What one patch of a TlpA family protein asks of a nanobody

The target is a TlpA family protein disulfide reductase from Pseudomonadota, and the sequence shown may be one domain of it.

Target sequence: MNLNSRKCLLILLLTLAVPNASALSKLAIGDIPPNYLGEDSEGLDVNLTDHKGKIVIISFWASWCAPCLKELPMLEDIQARLGKEKINVIAVNFKESRKQYRHIKRKLSALALTLTHDKRGLLGSKFGVEGIPHLFIVGRKGTLIYQSVGYGDSSRKKIVTILNQELSS

Starting nanobody, the first incumbent: QVQLQESGGGLVQAGGSLRLSCAASGTTLSINPNGWYRQAPGKEREFVATIFRDGSTNYADSVKGRFTISRDNAKNTVYLQMNSLKPEDTAVYYCAVGPVLLDEDGYWGQGTQVTVSS

Structure prediction before any mutation:
Amino acid sequence: MNLNSRKCLLILLLTLAVPNASALSKLAIGDIPPNYLGEDSEGLDVNLTDHKGKIVIISFWASWCAPCLKELPMLEDIQARLGKEKINVIAVNFKESRKQYRHIKRKLSALALTLTHDKRGLLGSKFGVEGIPHLFIVGRKGTLIYQSVGYGDSSRKKIVTILNQELSS
Amino acid sequence: QVQLQESGGGLVQAGGSLRLSCAASGTTLSINPNGWYRQAPGKEREFVATIFRDGSTNYADSVKGRFTISRDNAKNTVYLQMNSLKPEDTAVYYCAVGPVLLDEDGYWGQGTQVTVSS
Repeated sequence: MNLNSRKCLLILLLTLAVPNASALSKLAIGDIPPNYLGEDSEGLDVNLTDHKGKIVIISFWASWCAPCLKELPMLEDIQARLGKEKINVIAVNFKESRKQYRHIKRKLSALALTLTHDKRGLLGSKFGVEGIPHLFIVGRKGTLIYQSVGYGDSSRKKIVTILNQELSS
Repeated sequence: QVQLQESGGGLVQAGGSLRLSCAASGTTLSINPNGWYRQAPGKEREFVATIFRDGSTNYADSVKGRFTISRDNAKNTVYLQMNSLKPEDTAVYYCAVGPVLLDEDGYWGQGTQVTVSS
């Protein structure tokens, strides 16, 4: 038994045995996401378990994020077309001050979305959010079925495809 | 080949009623989401109503309480009962079948004109 074969195997095992903390905190497809999503504008807790049997879209956003501000009206359109008996969109404001959040919330008051506030980024950390927009789709069984970072020309089509697949049962 | 044939449009006075029908072939409406959209001149096509595979329904706010979507699975036909019609309901009405969100990949009929006079 030669020492070189053991050293090569140990190097391989060491790289596999030292997991990255960021990778361990990242949600994967099929995971059950964190339940608590913050408080709504009336101060009531918003929880995934309140939406049993429905699709939940969770989007982390901020007022300075131009692609986020394009995503939110598109998500509201989807919610309006499907109805709140099928889908709920929860838009989580990410790491903005209470003053900034109140300001942008007033500007977005015409949108029929549930808004919550993650001032310190603690909710985002539990979801593995680092860049925004970061979108999560939770299926009717309560598990993650899709996630994406960023918003661009193909984003609506990808989201629509996932939703149609989930609802065609 | 999917084919959708709308019928039942026409001219009606405000406050009146019309019933639109959409007969489908090449697809089964009981297992595919289907619904109605409309397009007024110079406007984008807008959502009106959907009936889902499980029989549940959803309506645009502008038509809630006045319009009713229904489906006859034996006839493979979807209906839109339009009551208390208003001039702003004037449009070409399209039947559609396919994905729940009919952005690009659904099948559409040729449309039927509904005109509501005051």

Every structure and every outcome described here comes from computer prediction; no binding has been measured in an assay. Residues are numbered sequentially along each chain as shown, not by an antibody numbering scheme.

Is it true that phenylalanine in place of the binder's Leu101 would leave binding to the target unaffected? No, binding is predicted to drop. Leu101 sits in CDR3, and in the incumbent its side chain lies against the target's Ile78, Arg81, Leu82, Val160 and Leu163, while its backbone hydrogen-bonds to Asn164. With phenylalanine there, the model no longer places the binder confidently, so there are no new contacts to read. Both side chains are nonpolar, so the likelier problem is size and shape: a flat ring may not fit where a compact, branched leucine does. The incumbent stays as it was.

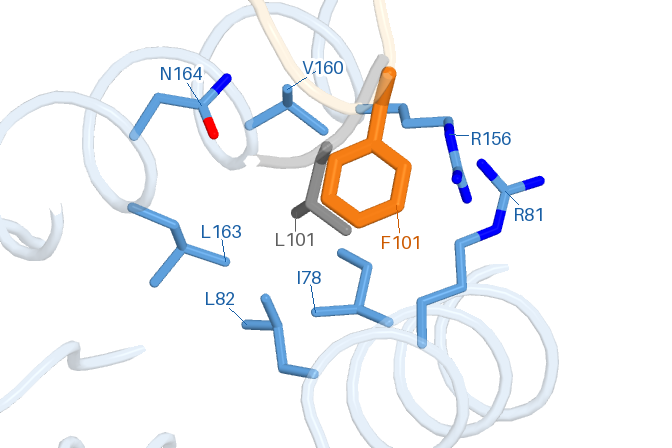
Phenylalanine (orange) in place of the binder's Leu101 (gray), laid onto the earlier design's pose, with the target's Ile78, Arg81, Leu82, Arg156, Val160, Leu163 and Asn164 in blue. These views use one predicted model apiece and draw its polar contacts as dashes; the description keeps to bonds found in a majority of the models.

Suppose glutamate stood in place of the binder's Phe52. Would this binder become a poorer binder of the target? Yes, a much poorer one, by prediction. Phe52 is in CDR2, where its ring rests on the target's Leu82 and Lys86. The glutamate version gives no trustworthy arrangement of the two proteins. A negative charge might have been expected to suit Lys86, but it cannot replace the greasy surface that the ring offers Leu82, and that loss probably matters more. The swap is dropped.

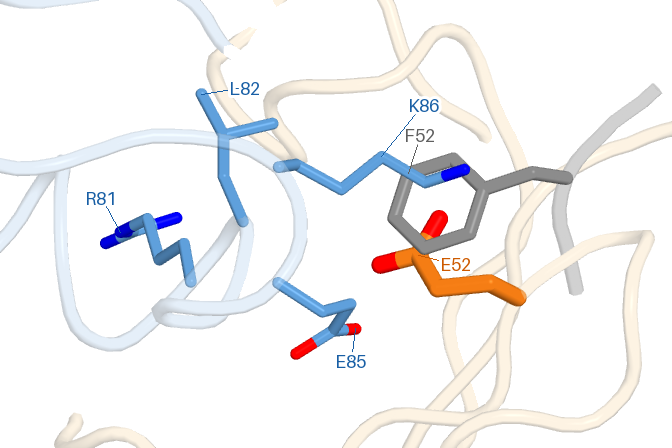
Glutamate in place of the binder's Phe52, with the target's Arg81, Leu82, Glu85 and Lys86.

If leucine went into the binder in place of Asn58, would the complex with the target be more or less stable? Far less stable, the model predicts. Asn58, also in CDR2, does two jobs in the incumbent: its side chain hydrogen-bonds to the backbone of the target's Ala80 and Arg81, and it packs against Leu82. Once leucine takes over, no reliable pose remains. Leucine could still offer a nonpolar surface to Leu82, but its side chain cannot form hydrogen bonds, which is a reasonable explanation for the fall. The incumbent is unchanged.

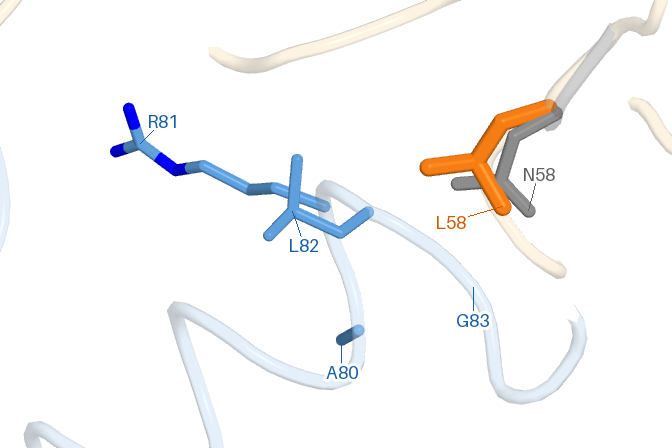
Leucine in place of the binder's Asn58, laid onto the earlier design's pose, with the target's Ala80, Arg81, Leu82 and Gly83.

Is it true that tryptophan in place of Phe52 would leave binding to the target unaffected? No, binding is predicted to drop sharply. This is the same CDR2 position that lies over the target's Leu82 and Lys86, and this time the replacement is aromatic and largely nonpolar. Even so, the prediction loses its grip on how the partners meet. Since aromatic character is kept, the extra bulk of tryptophan is the natural suspect, though without a dependable pose that remains a guess. Phe52 stays in the incumbent.

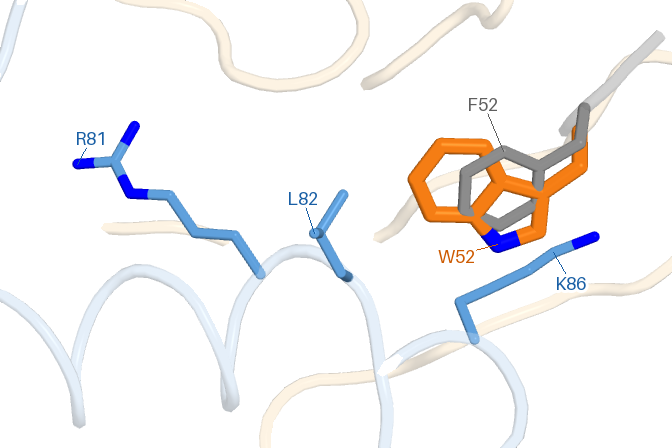
Tryptophan in place of the binder's Phe52, with the target's Arg81, Leu82 and Lys86.

Suppose tyrosine replaced Leu101. Would this binder become a poorer binder of the target? Yes, a much poorer one, according to the prediction. The leucine's neighbors on the target are mostly nonpolar: Ile78, Leu82, Val160 and Leu163, with Arg81 alongside. Tyrosine brings a ring, as phenylalanine did, and adds a polar hydroxyl. Again the model cannot settle on a binding arrangement. Bulk could account for both aromatic swaps at this position, and the hydroxyl may add to the trouble here. Leu101 is kept.

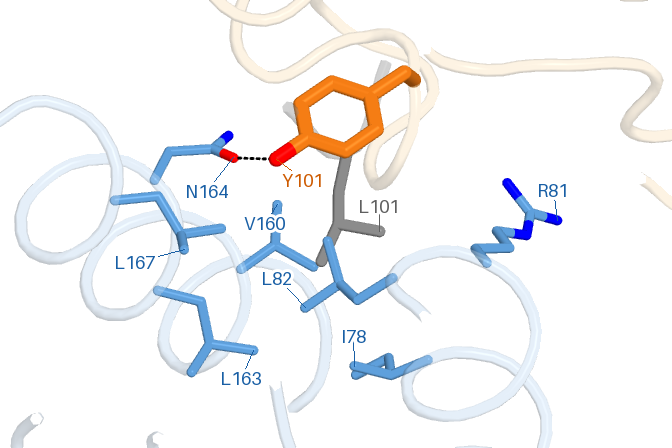
Tyrosine in place of the binder's Leu101, with the target's Ile78, Arg81, Leu82, Val160, Leu163, Asn164 and Leu167.

If glycine went into the binder in place of Val100, would the complex with the target be more or less stable? Much more stable, the model predicts. Val100 is in CDR3, packed on the target's Leu82 and Leu167, with a backbone hydrogen bond to Asn164. Glycine keeps no steady contact with the target at all, so the gain must come from elsewhere. Three CDR1 residues now engage: Ile31 packs on Ser168, Asn32 hydrogen-bonds to Ser168, and Pro33 packs on Leu167. There is a price, as Leu101 gives up Ile78 and Val160, and Asp103 loses its salt bridge with Arg156. A plausible reading is that removing the valine side chain relieves crowding and lets the binder settle differently. This swap is carried forward, and the incumbent now has Gly100.

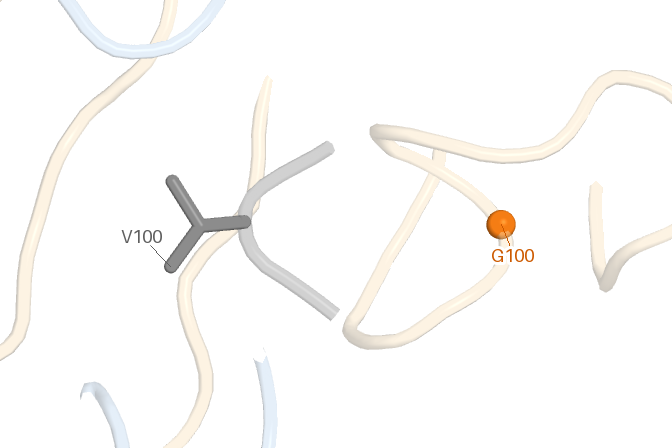
Glycine in place of the binder's Val100, with the old binder laid onto the new pose; no target residue is close enough to be drawn.

Is it true that serine in place of Asn58 would leave binding to the target unaffected? No, binding is predicted to drop heavily. In the new incumbent, Asn58 still hydrogen-bonds to the backbone of the target's Ala80 and Arg81 and still packs on Leu82. Serine is polar and can hydrogen-bond, yet the predicted complex falls apart into uncertainty. Its side chain is shorter than asparagine's, so it may be unable to reach those partners and cover Leu82 at once. That fits the leucine result too, where the size was there but the polarity was not. Asn58 remains.

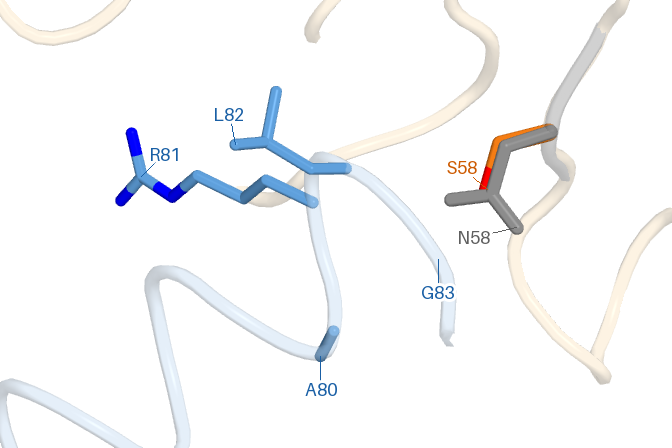
Serine in place of the binder's Asn58, laid onto the earlier design's pose, with the target's Ala80, Arg81, Leu82 and Gly83.

Suppose aspartate stood in place of Glu104. Would this binder become a poorer binder of the target? No, a better one, by prediction. Glu104 is near the end of CDR3 and, in the incumbent, only grazes the target's Arg81. Aspartate carries the same negative charge on a shorter side chain, and it forms a salt bridge with Arg81. Next to it, Asp103 packs on Arg156 and regains a salt bridge with it. The shorter acid probably suits the spacing here better, since the charge itself has not changed. The swap is kept, so the incumbent now carries both Gly100 and Asp104.

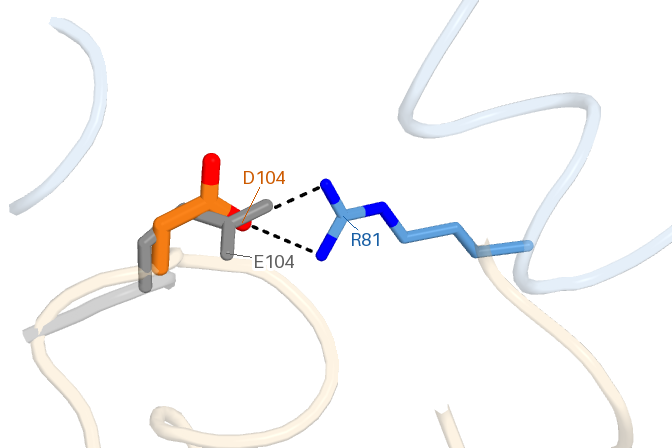
Aspartate in place of the binder's Glu104, with the target's Arg81.

If lysine went into the binder in place of Arg53, would the complex with the target be more or less stable? Far less stable, the model predicts. Arg53, in CDR2, uses its side chain to hydrogen-bond to the backbone of the target's Ser168. Lysine keeps that bond and adds one to the backbone of Ser169, so the local picture looks no worse. The losses lie elsewhere: Ile31 comes away from Ser168, and Asp103 loses both its packing and its salt bridge with Arg156. The contacts don't show why so mild a change, with the positive charge preserved, would have such distant effects. Arg53 stays.

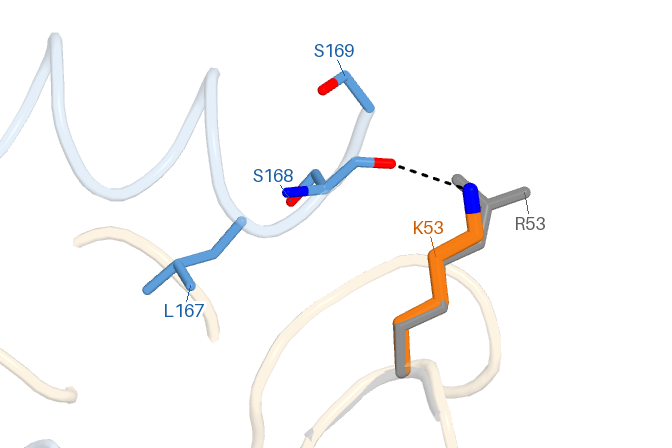
Lysine in place of the binder's Arg53, with the target's Leu167, Ser168 and Ser169.

Is it true that tyrosine in place of Phe52 would leave binding to the target unaffected? No, binding is predicted to drop a long way. In the current incumbent, Phe52 covers the target's Leu167 as well as Leu82 and Lys86. Tyrosine is the closest relative of phenylalanine, differing by a single hydroxyl, but the model finds no pose it can stand behind. A polar group added to a ring that sits between leucines is a likely cause. The incumbent keeps its phenylalanine.

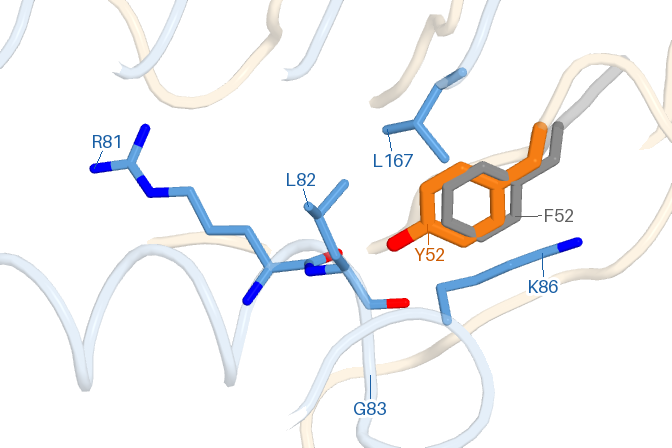
Tyrosine in place of the binder's Phe52, laid onto the earlier design's pose, with the target's Arg81, Leu82, Gly83, Lys86 and Leu167.

Suppose tyrosine replaced Asn32. Would this binder become a poorer binder of the target? Yes, a much poorer one, according to the prediction. Asn32 is one of the CDR1 residues that came into play with Gly100, and it hydrogen-bonds to the target's Ser168. Tyrosine can also hydrogen-bond, but it is far larger, and the docked arrangement becomes unclear. Lack of room beside Ser168 is the simplest inference. The swap goes no further.

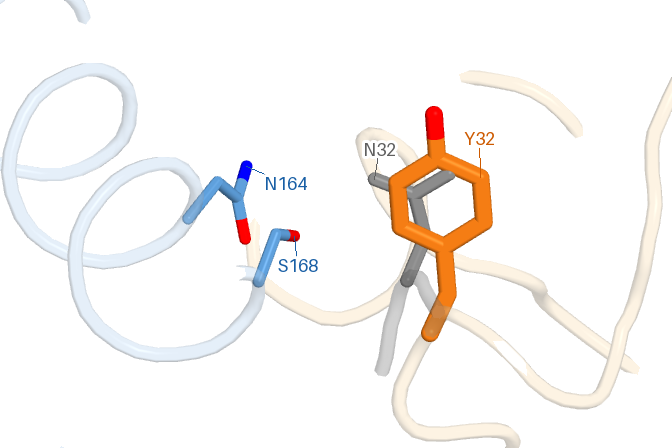
Tyrosine in place of the binder's Asn32, with the target's Asn164 and Ser168.

If aspartate went into the binder in place of Pro33, would the complex with the target be more or less stable? Less stable, the model predicts. Pro33, the next residue along in CDR1, packs on the target's Leu167. Aspartate makes no lasting contact there, as might be expected of a charged group facing a leucine. The damage spreads as well: Ile31 and Asn32 both let go of Ser168, and Thr50 in CDR2 loses its side-chain hydrogen bond to the backbone of Arg81. The incumbent holds.

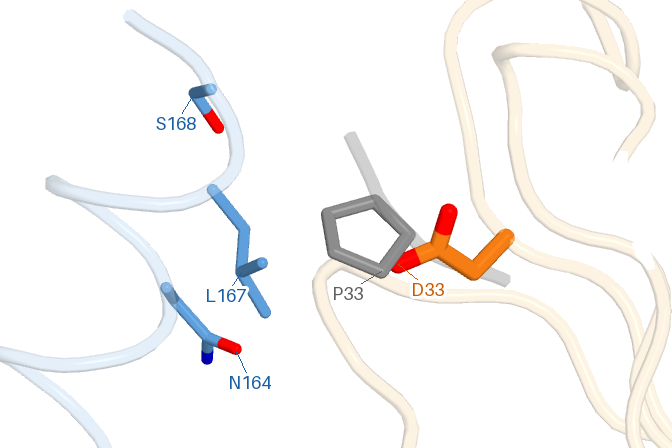
Aspartate in place of the binder's Pro33, with the target's Asn164, Leu167 and Ser168.

Is it true that aspartate in place of Ile31 would leave binding to the target unaffected? No, binding is predicted to drop severely. Ile31 is the first of the three CDR1 contacts, lying against the target's Ser168. With aspartate, the model offers no pose worth interpreting. Isoleucine gives a bulky nonpolar surface, while aspartate is smaller and charged, so the lost packing is a fair explanation. Ile31 stays in place.

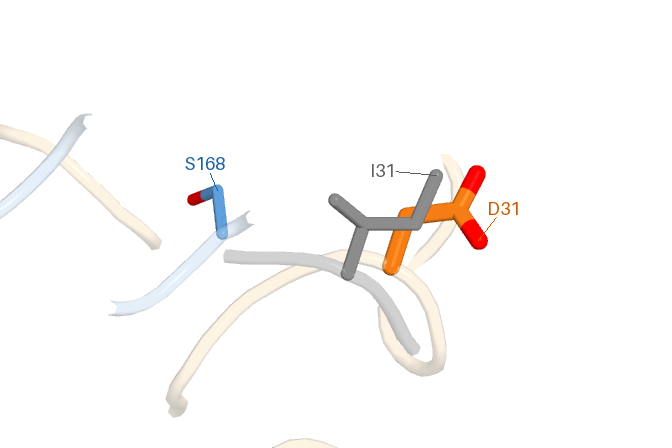
Aspartate in place of the binder's Ile31, with the target's Ser168.

Suppose phenylalanine stood in place of Leu102. Would this binder become a poorer binder of the target? Yes, a much poorer one, by prediction. In the present incumbent, Leu102 of CDR3 packs on the target's Arg81, Leu82, Val160 and Leu163, much the same surface that Leu101 covered in the starting design, and its backbone hydrogen-bonds to Arg156. Phenylalanine is nonpolar too, yet confidence in the pose disappears. As with Leu101 earlier, the ring is probably too large or the wrong shape for this spot. The swap is set aside.

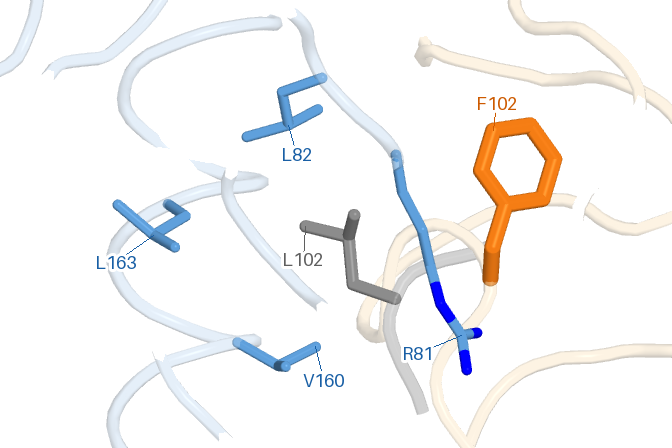
Phenylalanine in place of the binder's Leu102, laid onto the earlier design's pose, with the target's Arg81, Leu82, Val160 and Leu163.

If tyrosine went into the binder in place of Leu102, would the complex with the target be more or less stable? Far less stable, the model predicts. The leucine's surroundings are the same as in the previous trial, and tyrosine brings a similar ring plus a hydroxyl. No convincing placement comes out of it. Size alone could explain both results at this position, and a polar group among nonpolar neighbors is unlikely to help. Leu102 is retained.

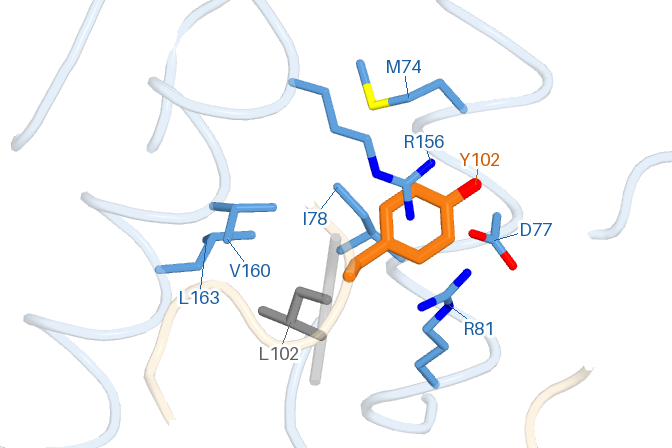
Tyrosine in place of the binder's Leu102, laid onto the earlier design's pose, with the target's Met74, Asp77, Ile78, Arg81, Arg156, Val160 and Leu163.

The overall best is therefore the starting nanobody with two swaps, glycine in place of Val100 and aspartate in place of Glu104. It is predicted to bind far better than the start, in a pose the model holds with confidence.

Final design: QVQLQESGGGLVQAGGSLRLSCAASGTTLSINPNGWYRQAPGKEREFVATIFRDGSTNYADSVKGRFTISRDNAKNTVYLQMNSLKPEDTAVYYCAVGPGLLDDDGYWGQGTQVTVSS

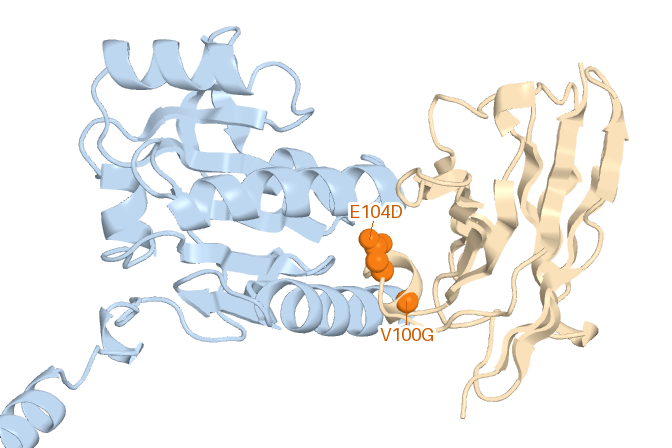
The whole final complex, with the target in pale blue, the binder in pale orange, and the side chains that differ from the start, at positions 100 and 104, as orange spheres.

What does this target want from a binder? Its patch mixes nonpolar residues (Leu82, Val160, Leu163, Leu167) with basic ones (Arg81, Lys86, Arg156), and the predictions favor a binder that answers each in kind.

For the nonpolar part, they favor leucine at 102 and phenylalanine at 52. Rings fail at 102, and at 52 a charge, a larger ring and an added hydroxyl all fail. Leucine was also preferred at 101, but that was tested only before Gly100 arrived. In the final design Leu101 offers just a backbone hydrogen bond to Arg81, so the lesson may not carry over.

For the basic part, they favor short acids. Asp104 pairs with Arg81, Asp103 with Arg156 and Asp54 with Lys86, although only position 104 was tested. The framework's Arg45 sits close to Arg81 with the same charge, an untested spot that may be a weakness.

Around the edges, the predictions favor asparagine at 58, where both polarity and length seem to count, and arginine at 53, for reasons the contacts leave open. In CDR1 they favor Ile31, Asn32 and Pro33 over the replacements tried: acids at 31 and 33, and a bulky ring at 32. Glycine at 100 goes with that loop's engagement, a reminder that a residue can help by staying out of the way. Above all, they advise against adding bulk or charge where a snug nonpolar contact already exists.